The target is a MaoC-like domain-containing protein from Bacteria candidate phyla.

Target sequence: MFYFEDVVVGEPLETPGRTLTEADIVQYVGLTGEWEPRTTDEVAASLAETKGRVIPDLLPLCMSSGLGWRVPQPPLAVLAFMGFEWKFSLPLRIGDTIRSRSRTAAKRSMKDGGVVVEEREILNQRGEVVQSGRLTLLVAKRPRK

Starting antibody Fv, with its heavy chain (HC) and light chain (LC) each numbered sequentially: VH: EVQLVESGGGLVQPGKSLKLSCEASGFTFSSKEMHWVRQAPGRGLESVAYISKSSSLIKYADAVKGRFTVSRDNAKNLLFLQMNILKSEDTAMYYCARRYGTGLYWGQGTMVTVSS VL: DIQMTQSPSSLPASLGDRVTINCQASQDNLFSVNWYQQKPGKAPKLLIYYYGFLADGVPSRFSGSGSGRDSSFTISSLESEDIGSYYCQQSSITSRTFGPGTKLEIK

Predicted structure:
């Protein structure tokens, strides 16, 4: 486990890539019920501002959490997700490959753990930031012996 | 003690090339992303180039794209900036910098003057 | 694409004064804001990261605050060694943009 004391402010982490597929949209819509035409109807989406189907906005955020398990570092000992703020900058489409980069922007010790502010970016295959934000996490301290 | 020592600056004519070097010591160079930042005389700070620890991600300021190339030799603890097709507006103090938390730790700088 | 502004651009002050410098980003992109001091003829030095956290070894008379687009930097009681230029910097994993600087001078 990677505990609060092990966290280094500013140390970047980068995940492997993940290519987005039709199956990802189907699974997301099946789970959430979000039948928005921009993501499910190519004819309607082609006529919309997006000029074709896009990946559901929240799906890459969720995938970035999953990608965080695929870095060469022990899992962070997260006790709770306390909040997040997120911005959507560029659309993603089937066939795009995403990866996530993150760093701890600040940390603050508390009696029974610590608060970690993580900055996160999701990039496409061209290195463009498509989504970004902050997550506020409660992280365990190393167990006493 | 962390040290970043830039070298290779000097006076050059417009259109010519110059290669800057930065020698790092006092930390594990291969574990830190590195930056080049410049400051024209009497002016503010401007980011020039970024290079990740394995060189897998490199970014440039728009003003230098296609003309400057950043590179690193992790075995020798060296960072480089190859500057081609130099212009008078490239005249500046050039700083080598490494990540320090969410900010930067800076070297002493090396002066580049582009003039006829 | 983010522009940073600082005010004031020049700040004459007396020893012992409380000094405040403001910085604003053109958009709230959820980026970290850092503050640097550059003494005449020297390289910049990090003082403040993530709006208000002190870098190691920085005296407590320095402080910062802010969120979103807005950040401020304060010296609670100006000392002669504080003369120089002060820069805010927006810092994300993928971008670094400096403000234009504030020159702090003794009256």
């Amino acid at each position: 486990m990677f505990y609060f004391e092990d966290v280094v402010v500013g140390e970047p982490l980068e995940t492997p890539g993940r290519t987005l597929t039709e199956a990802d949209i189907v699974q997301y819509v099946g789970l959430t019920g979000e039948w928005e035409p921009r993501t499910t109807d190519e004819v309607a989406a082609s006529l919309a501002e997006t000029k074709g189907r896009v990946i559901p906005d929240l799906l890459p955020l969720c995938m970035s959490s999953g990608l965080g398990w695929r870095v060469p570092q022990p899992p962070l000992a997260v006790l709770a997700f306390m909040g997040f703020e997120w911005k959507f900058s560029l659309p993603l489409r089937i066939g795009d490959t995403i990866r996530s980069r993150s760093r701890t922007a600040a940390k603050r010790s508390m009696k029974d753990g610590g608060v970690v502010v993580e900055e996160r970016e999701i990039l496409n295959q061209r290195g463009e930031v498509v989504q970004s934000g902050r997550l506020t996490l409660l992280v365990a301290k190393r167990p006493r012996k | 003690e962390v040290q970043l020592v830039e070298s290779g600056g000097g006076l050059v004519q417009p259109g010519k090339s110059l290669k800057l070097s930065c020698e790092a010591s006092g930390f594990t160079f291969s574990s830190k992303e590195m930056h080049w930042v410049r400051q024209a005389p009497g002016r503010g700070l401007e980011s020039v180039a970024y290079i990740s620890k394995s060189s897998s991600l490199i970014k440039y300021a728009d003003a230098v794209k296609g003309r400057f190339t950043v590179s690193r030799d992790n075995a020798k603890n060296l960072l480089f900036l190859q500057m081609n097709i130099l212009k008078s507006e490239d005249t500046a103090m050039y700083y080598c910098a490494r990540r320090y938390g969410t900010g930067l730790y800076w070297g002493q700088g090396t002066m580049v003057t582009v003039s006829s | 694409d983010i522009q940073m502004t600082q005010s004031p651009s020049s700040l004459p002050a007396s020893l012992g004064d409380r000094v405040t410098i403001n910085c604003q980003a053109s958009q709230d992109n959820l980026f970290s804001v850092n503050w640097y001091q550059q003494k005449p003829g020297k390289a910049p030095k990090l003082l403040i990261y993530y709006y208000g956290f002190l870098a190691d070894g920085v005296p407590s008379r320095f402080s910062g605050s802010g969120s979103g687009r807005d950040s401020s930097f304060t010296i609670s009681s100006l000392e002669s060694e504080d003369i120089g230029s002060y820069y805010c910097q927006q810092s994300s994993i993928t971008s670094r943009t400096f403000g234009p600087g504030t020159k702090l001078e003794i009256k």

Every structure and outcome here is a computed view of the interface, and none comes from a laboratory measurement.

Assuming the binder acquires R to G at HC position 99 and F to S at LC position 31, the complex is predicted to be more stable. In CDR-H3, R99 lies along the target's G10 to P12 loop, hydrogen bonding to the G10 backbone and forming a salt bridge with E11. Glycine gives all this up. In CDR-L1, S31 keeps the backbone hydrogen bond that F31 makes to target R134, although neighboring L30 loses its hold on that arginine.

The gains appear in CDR-H2, where K53 and K59 hydrogen bond to the backbones of target P12 and G127, and S56 to E14. Shedding bulk may let the antibody settle differently, but neither change can be credited alone. Both enter the baseline, the design against which the next variant is judged.

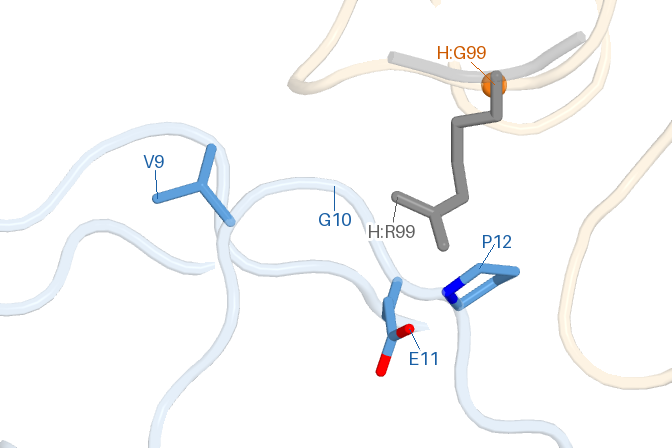
R to G at HC position 99 beside target V9 to P12, with the old side chain gray, the new one orange and target residues blue. Throughout, dashed lines are the polar contacts of just the one model drawn; the text goes by what most predictions agree on, which may be fewer bonds.

With F to W at LC position 53 and I to V at LC position 93, the variant's predicted affinity decreases. In CDR-L2, W53 keeps the phenylalanine's contact with target A106 and adds R108. In CDR-L3, I93 spans two target strands, R101 to R103 and E119 to E121. The shorter valine loses R120 and a backbone hydrogen bond to E121, while LC Y49 slips off target V9. These losses may outweigh the tryptophan's extra reach, though either change could be responsible. The baseline stays.

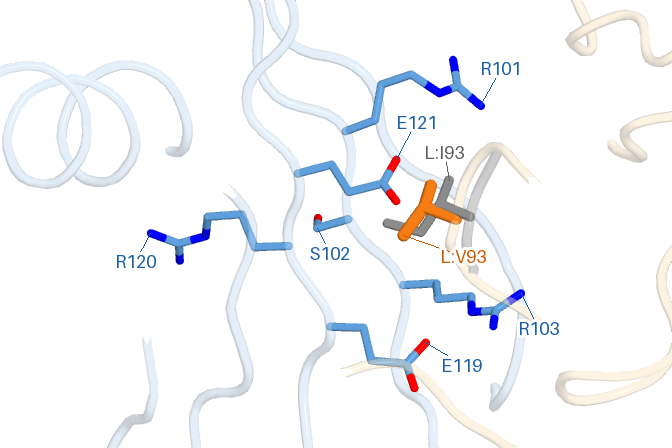
I to V at LC position 93, with target R101 to R103 and E119 to E121.

The sequence containing S to Y at HC position 52 and L to W at LC position 30 is expected to bind far more loosely. In the baseline, S52 of CDR-H2 only grazes target R101, and L30 rests against E85, W86 and G133. The variant cannot be placed reliably on the target, so its contacts are unknown. One of the larger rings may crowd the interface, but the pair does not reveal which. Both changes are dropped.

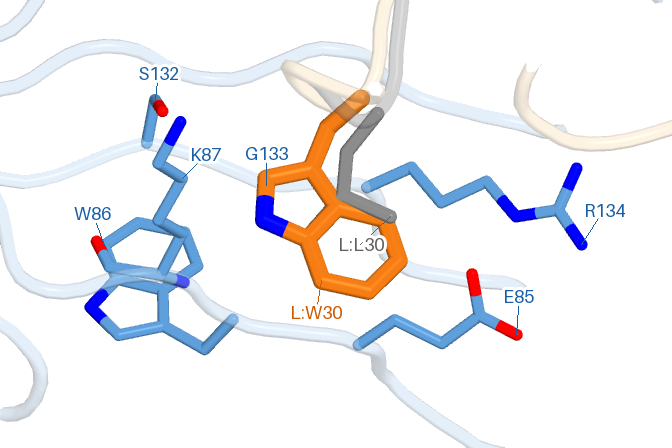
L to W at LC position 30, with target E85 to K87 and S132 to R134.

If the binder takes on Y to E at LC position 51, the modelled complex becomes far less stable. This CDR-L2 tyrosine only brushes target R134, and an acid might seem a natural partner for an arginine. Yet no dependable binding arrangement emerges with glutamate. So light a contact does not explain the loss; the ring may support the surrounding loops, or a charge may be poorly accommodated here. Y51 stays.

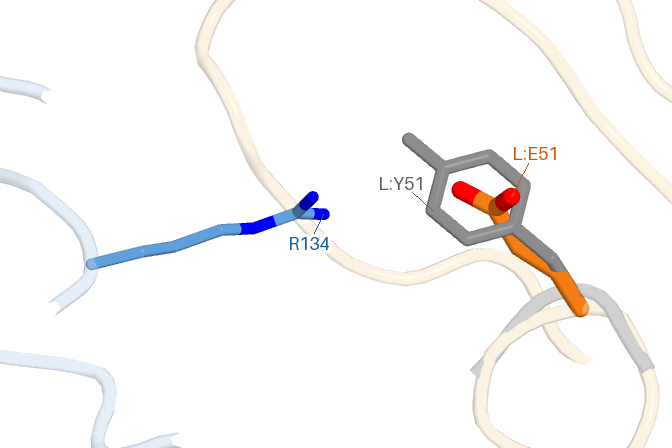
Y to E at LC position 51, near target R134.

For E to D at HC position 33, computed affinity increases. In CDR-H1, E33 makes only glancing contact with target P12 and R103. Aspartate sits against P12 and forms a salt bridge with R101. Elsewhere, LC L30 regains target R134, while HC L57 leaves R101. The charge is unchanged, so the benefit probably comes from geometry: a side chain one carbon shorter puts its carboxylate where the arginine can pair with it. D33 joins the baseline.

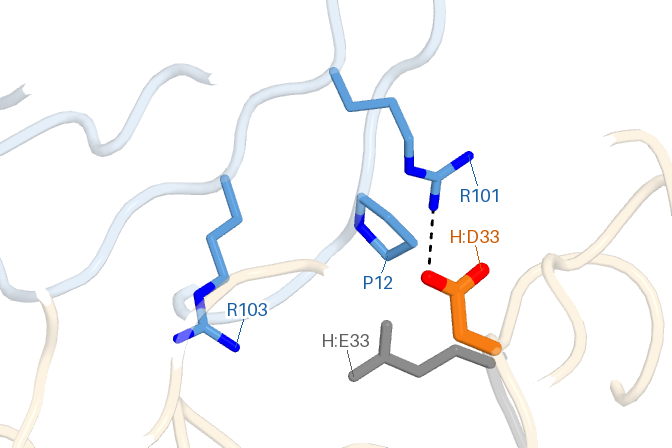
E to D at HC position 33, with target P12, R101 and R103.

A sequence carrying S to E at LC position 31 and S to T at LC position 91 is predicted to bind much more loosely. S31 hydrogen bonds through its backbone to target R134, while S91 in CDR-L3 engages target R103 through both backbone and side chain. The variant has no trustworthy placement. Glutamate might be repelled by the nearby target E119, or threonine's added methyl might disturb the bonds to R103, but these effects cannot be separated. Both serines remain.

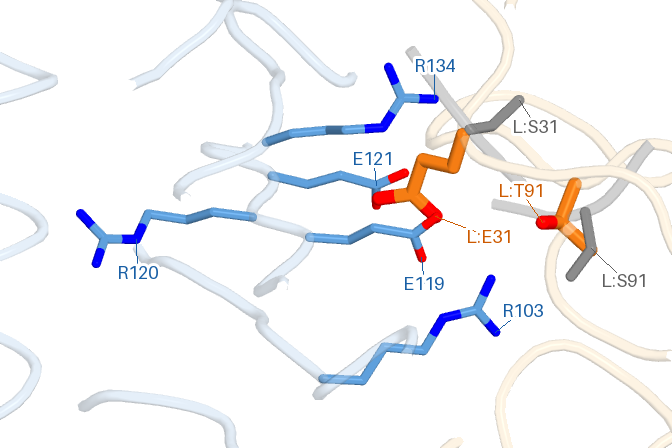
S to E at LC position 31 and S to T at LC position 91, overlaid on the baseline's pose, with target R103, E119 to E121 and R134.

Once the binder acquires G to K at HC position 101, the complex is expected to be more stable. The CDR-H3 glycine just skims target V9 and G10, whereas lysine lies against V9. No new salt bridge appears, which suggests that the useful part is lysine's hydrocarbon stem, covering a nonpolar side chain that glycine could scarcely reach. K101 is carried forward.

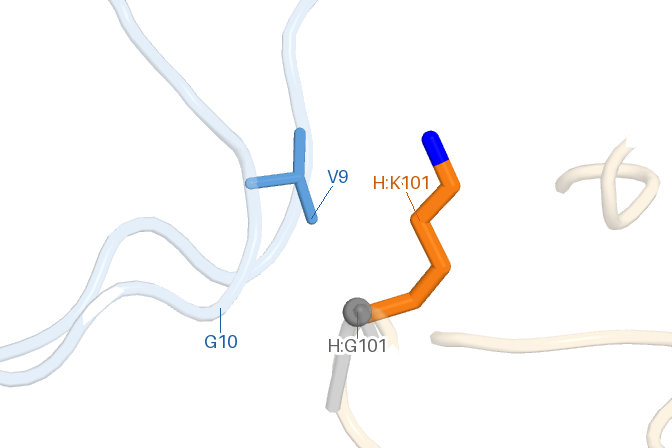
G to K at HC position 101, beside target V9 and G10.

With Y to L at LC position 49, predicted affinity falls sharply. Although it belongs to the framework, Y49 leans on target V9, and leucine keeps no consistent contact with the target. The effect spreads: LC Y50 loses target V117, and HC D33 loses P12. Being hydrophobic is apparently not enough here, and the long, flat ring may help seat both chains. The baseline keeps Y49.

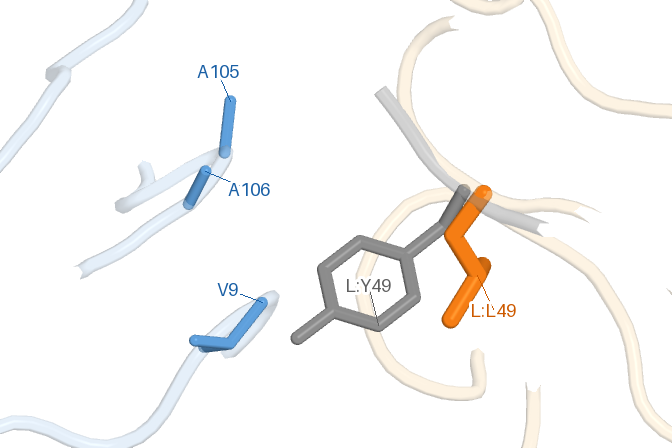
Y to L at LC position 49, with target V9, A105 and A106.

The sequence with T to W at HC position 102 and S to L at LC position 31 binds far more loosely in the prediction. In the baseline, T102 of CDR-H3 nestles against target R103 and A105, and S31 makes its backbone bond to R134. The variant yields no credible arrangement on the target. Tryptophan may be too large for the threonine's place. Bulk alone is a less convincing explanation at LC position 31, which accommodates phenylalanine in the starting design. Neither change is tested alone, and neither is kept.

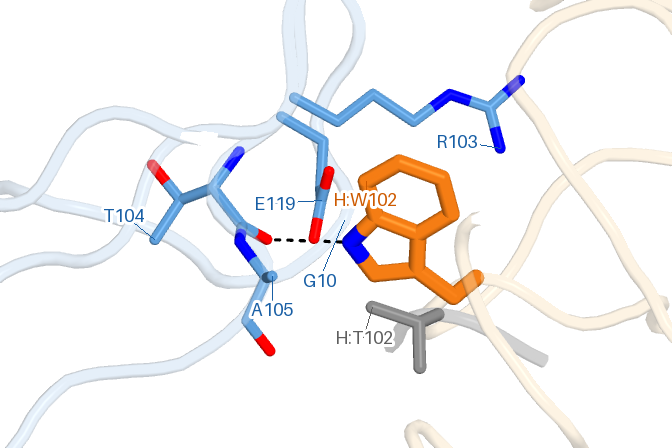
T to W at HC position 102, with target G10, R103 to A105 and E119.

Given I to M at LC position 93, the modelled complex is about as stable as before. Methionine preserves the isoleucine's contacts with target R101 to R103 and E121, giving up E119 and R120 while reaching P12. A flexible nonpolar chain seems able to trade one patch for another. Losing R120 is tolerated here, so that loss alone is unlikely to explain the earlier valine variant. I93 stays.

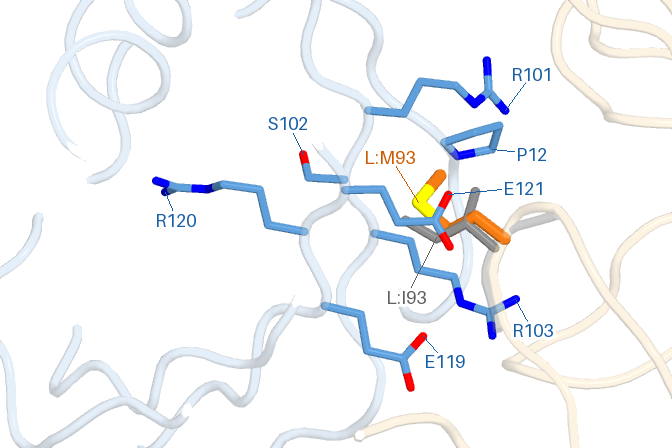
I to M at LC position 93, with target P12, R101 to R103 and E119 to E121.

After F to L at LC position 53, computed affinity is essentially maintained. Both side chains rest against target A106. An alanine offers little surface, and leucine appears to cover it adequately without an aromatic ring. With nothing gained, the baseline keeps F53.

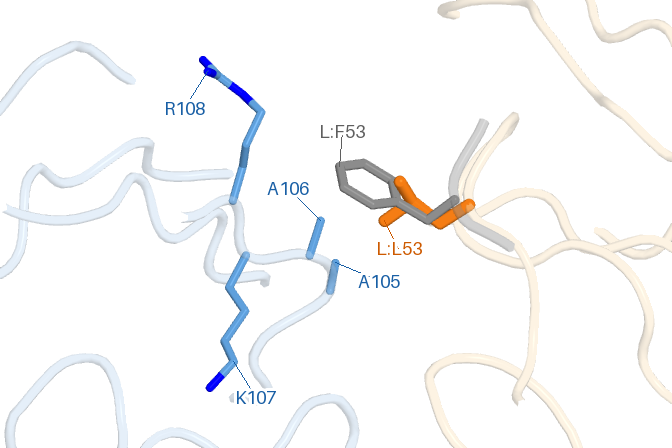
F to L at LC position 53, with target A105 to R108.

The sequence containing R to A at LC position 96 is expected to bind with about the same tightness. In CDR-L3, R96 sits close to target R103, placing like charges together. Alanine removes that pairing and makes no lasting contact of its own. Any repulsion may be mild, or offset by something else the arginine provides. R96 remains.

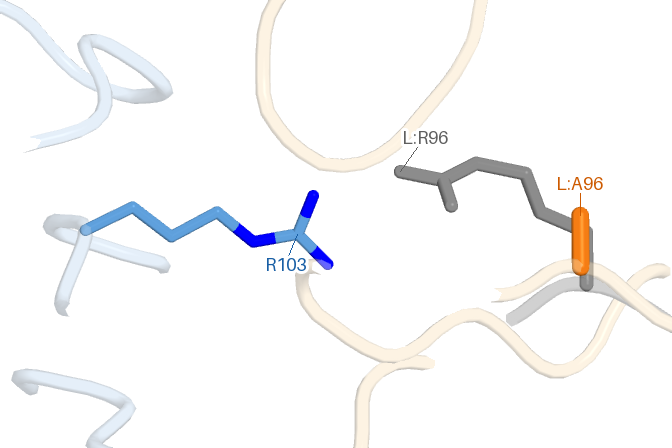
R to A at LC position 96, near target R103.

Assuming the binder acquires L to Y at LC position 30 and S to D at LC position 91, predicted stability is roughly unchanged. Y30 retains the leucine's contacts with target E85, W86, G133 and R134, and adds K87. D91 keeps the backbone bond to target R103 and turns the side-chain hydrogen bond into a salt bridge. LC Y50 also comes to rest against R134.

The richer contacts bring no clear benefit, perhaps because taking a charged group out of water costs about what its salt bridge repays. The variant does show that position 30 can hold a ring and that position 91 need not be serine, at least in combination. The baseline stays.

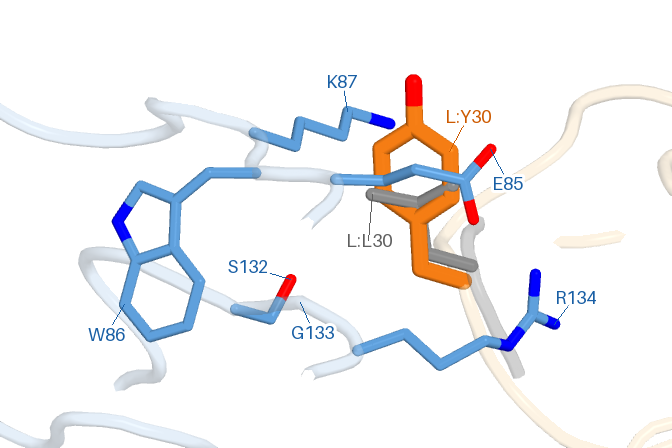
L to Y at LC position 30, with target E85 to K87 and S132 to R134.

For F to M at LC position 53, predicted affinity holds about steady. Phenylalanine rests against target A106, whereas methionine only grazes A106 and K107. Together with the leucine result, this suggests that the contact contributes little. The change is not adopted.

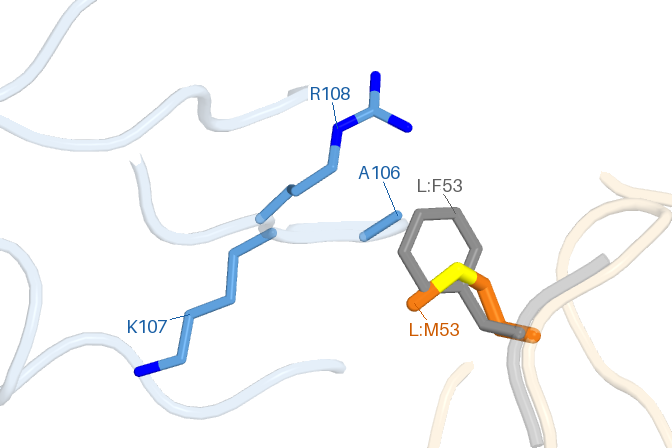
F to M at LC position 53, with target A106 to R108.

The best design combines R to G at HC position 99, E to D at HC position 33, G to K at HC position 101 and F to S at LC position 31. It is predicted to bind far better than the start, with a confidently modelled interface.

Final sequence: VH: EVQLVESGGGLVQPGKSLKLSCEASGFTFSSKDMHWVRQAPGRGLESVAYISKSSSLIKYADAVKGRFTVSRDNAKNLLFLQMNILKSEDTAMYYCARGYKTGLYWGQGTMVTVSS VL: DIQMTQSPSSLPASLGDRVTINCQASQDNLSSVNWYQQKPGKAPKLLIYYYGFLADGVPSRFSGSGSGRDSSFTISSLESEDIGSYYCQQSSITSRTFGPGTKLEIK

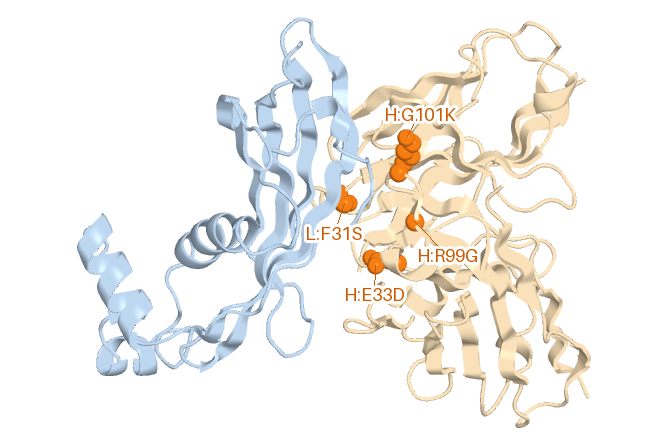
The whole final complex, with the target pale blue, the binder pale orange and side chains that differ from the start as orange spheres.

Against this target, the predictions favor a binder that covers the V9 to E14 loop while gripping the neighboring strands. The clearest preferences are a short acid at HC 33 to pair with target R101, and an aromatic ring at LC 49 and a long side chain at HC 101 to cover target V9. Glycine at HC 99 and serine at LC 31 are favored as a pair, accompanied by hydrogen bonds from HC K53, S56 and K59 to the target's loops.

Across the strands, the favored design uses HC T102 against target R103 and A105, a small polar residue at LC 91 for R103, and isoleucine at LC 93, where methionine also serves. LC S32 hydrogen bonds to target E119, and LC S92 and T94 to E121. LC L30 and Y50 supply nonpolar cover on either side of target R134. LC 53 and 96 appear more forgiving.

The predictions disfavor leucine at LC 49 and glutamate at LC 51. On weaker evidence from paired changes, they also counsel against tryptophan at HC 102 or LC 30 or 53, tyrosine at HC 52, glutamate or leucine at LC 31, threonine at LC 91 and valine at LC 93. Overall, they reward a side chain whose length and placement suit its partner more than added bulk or complementary charge alone.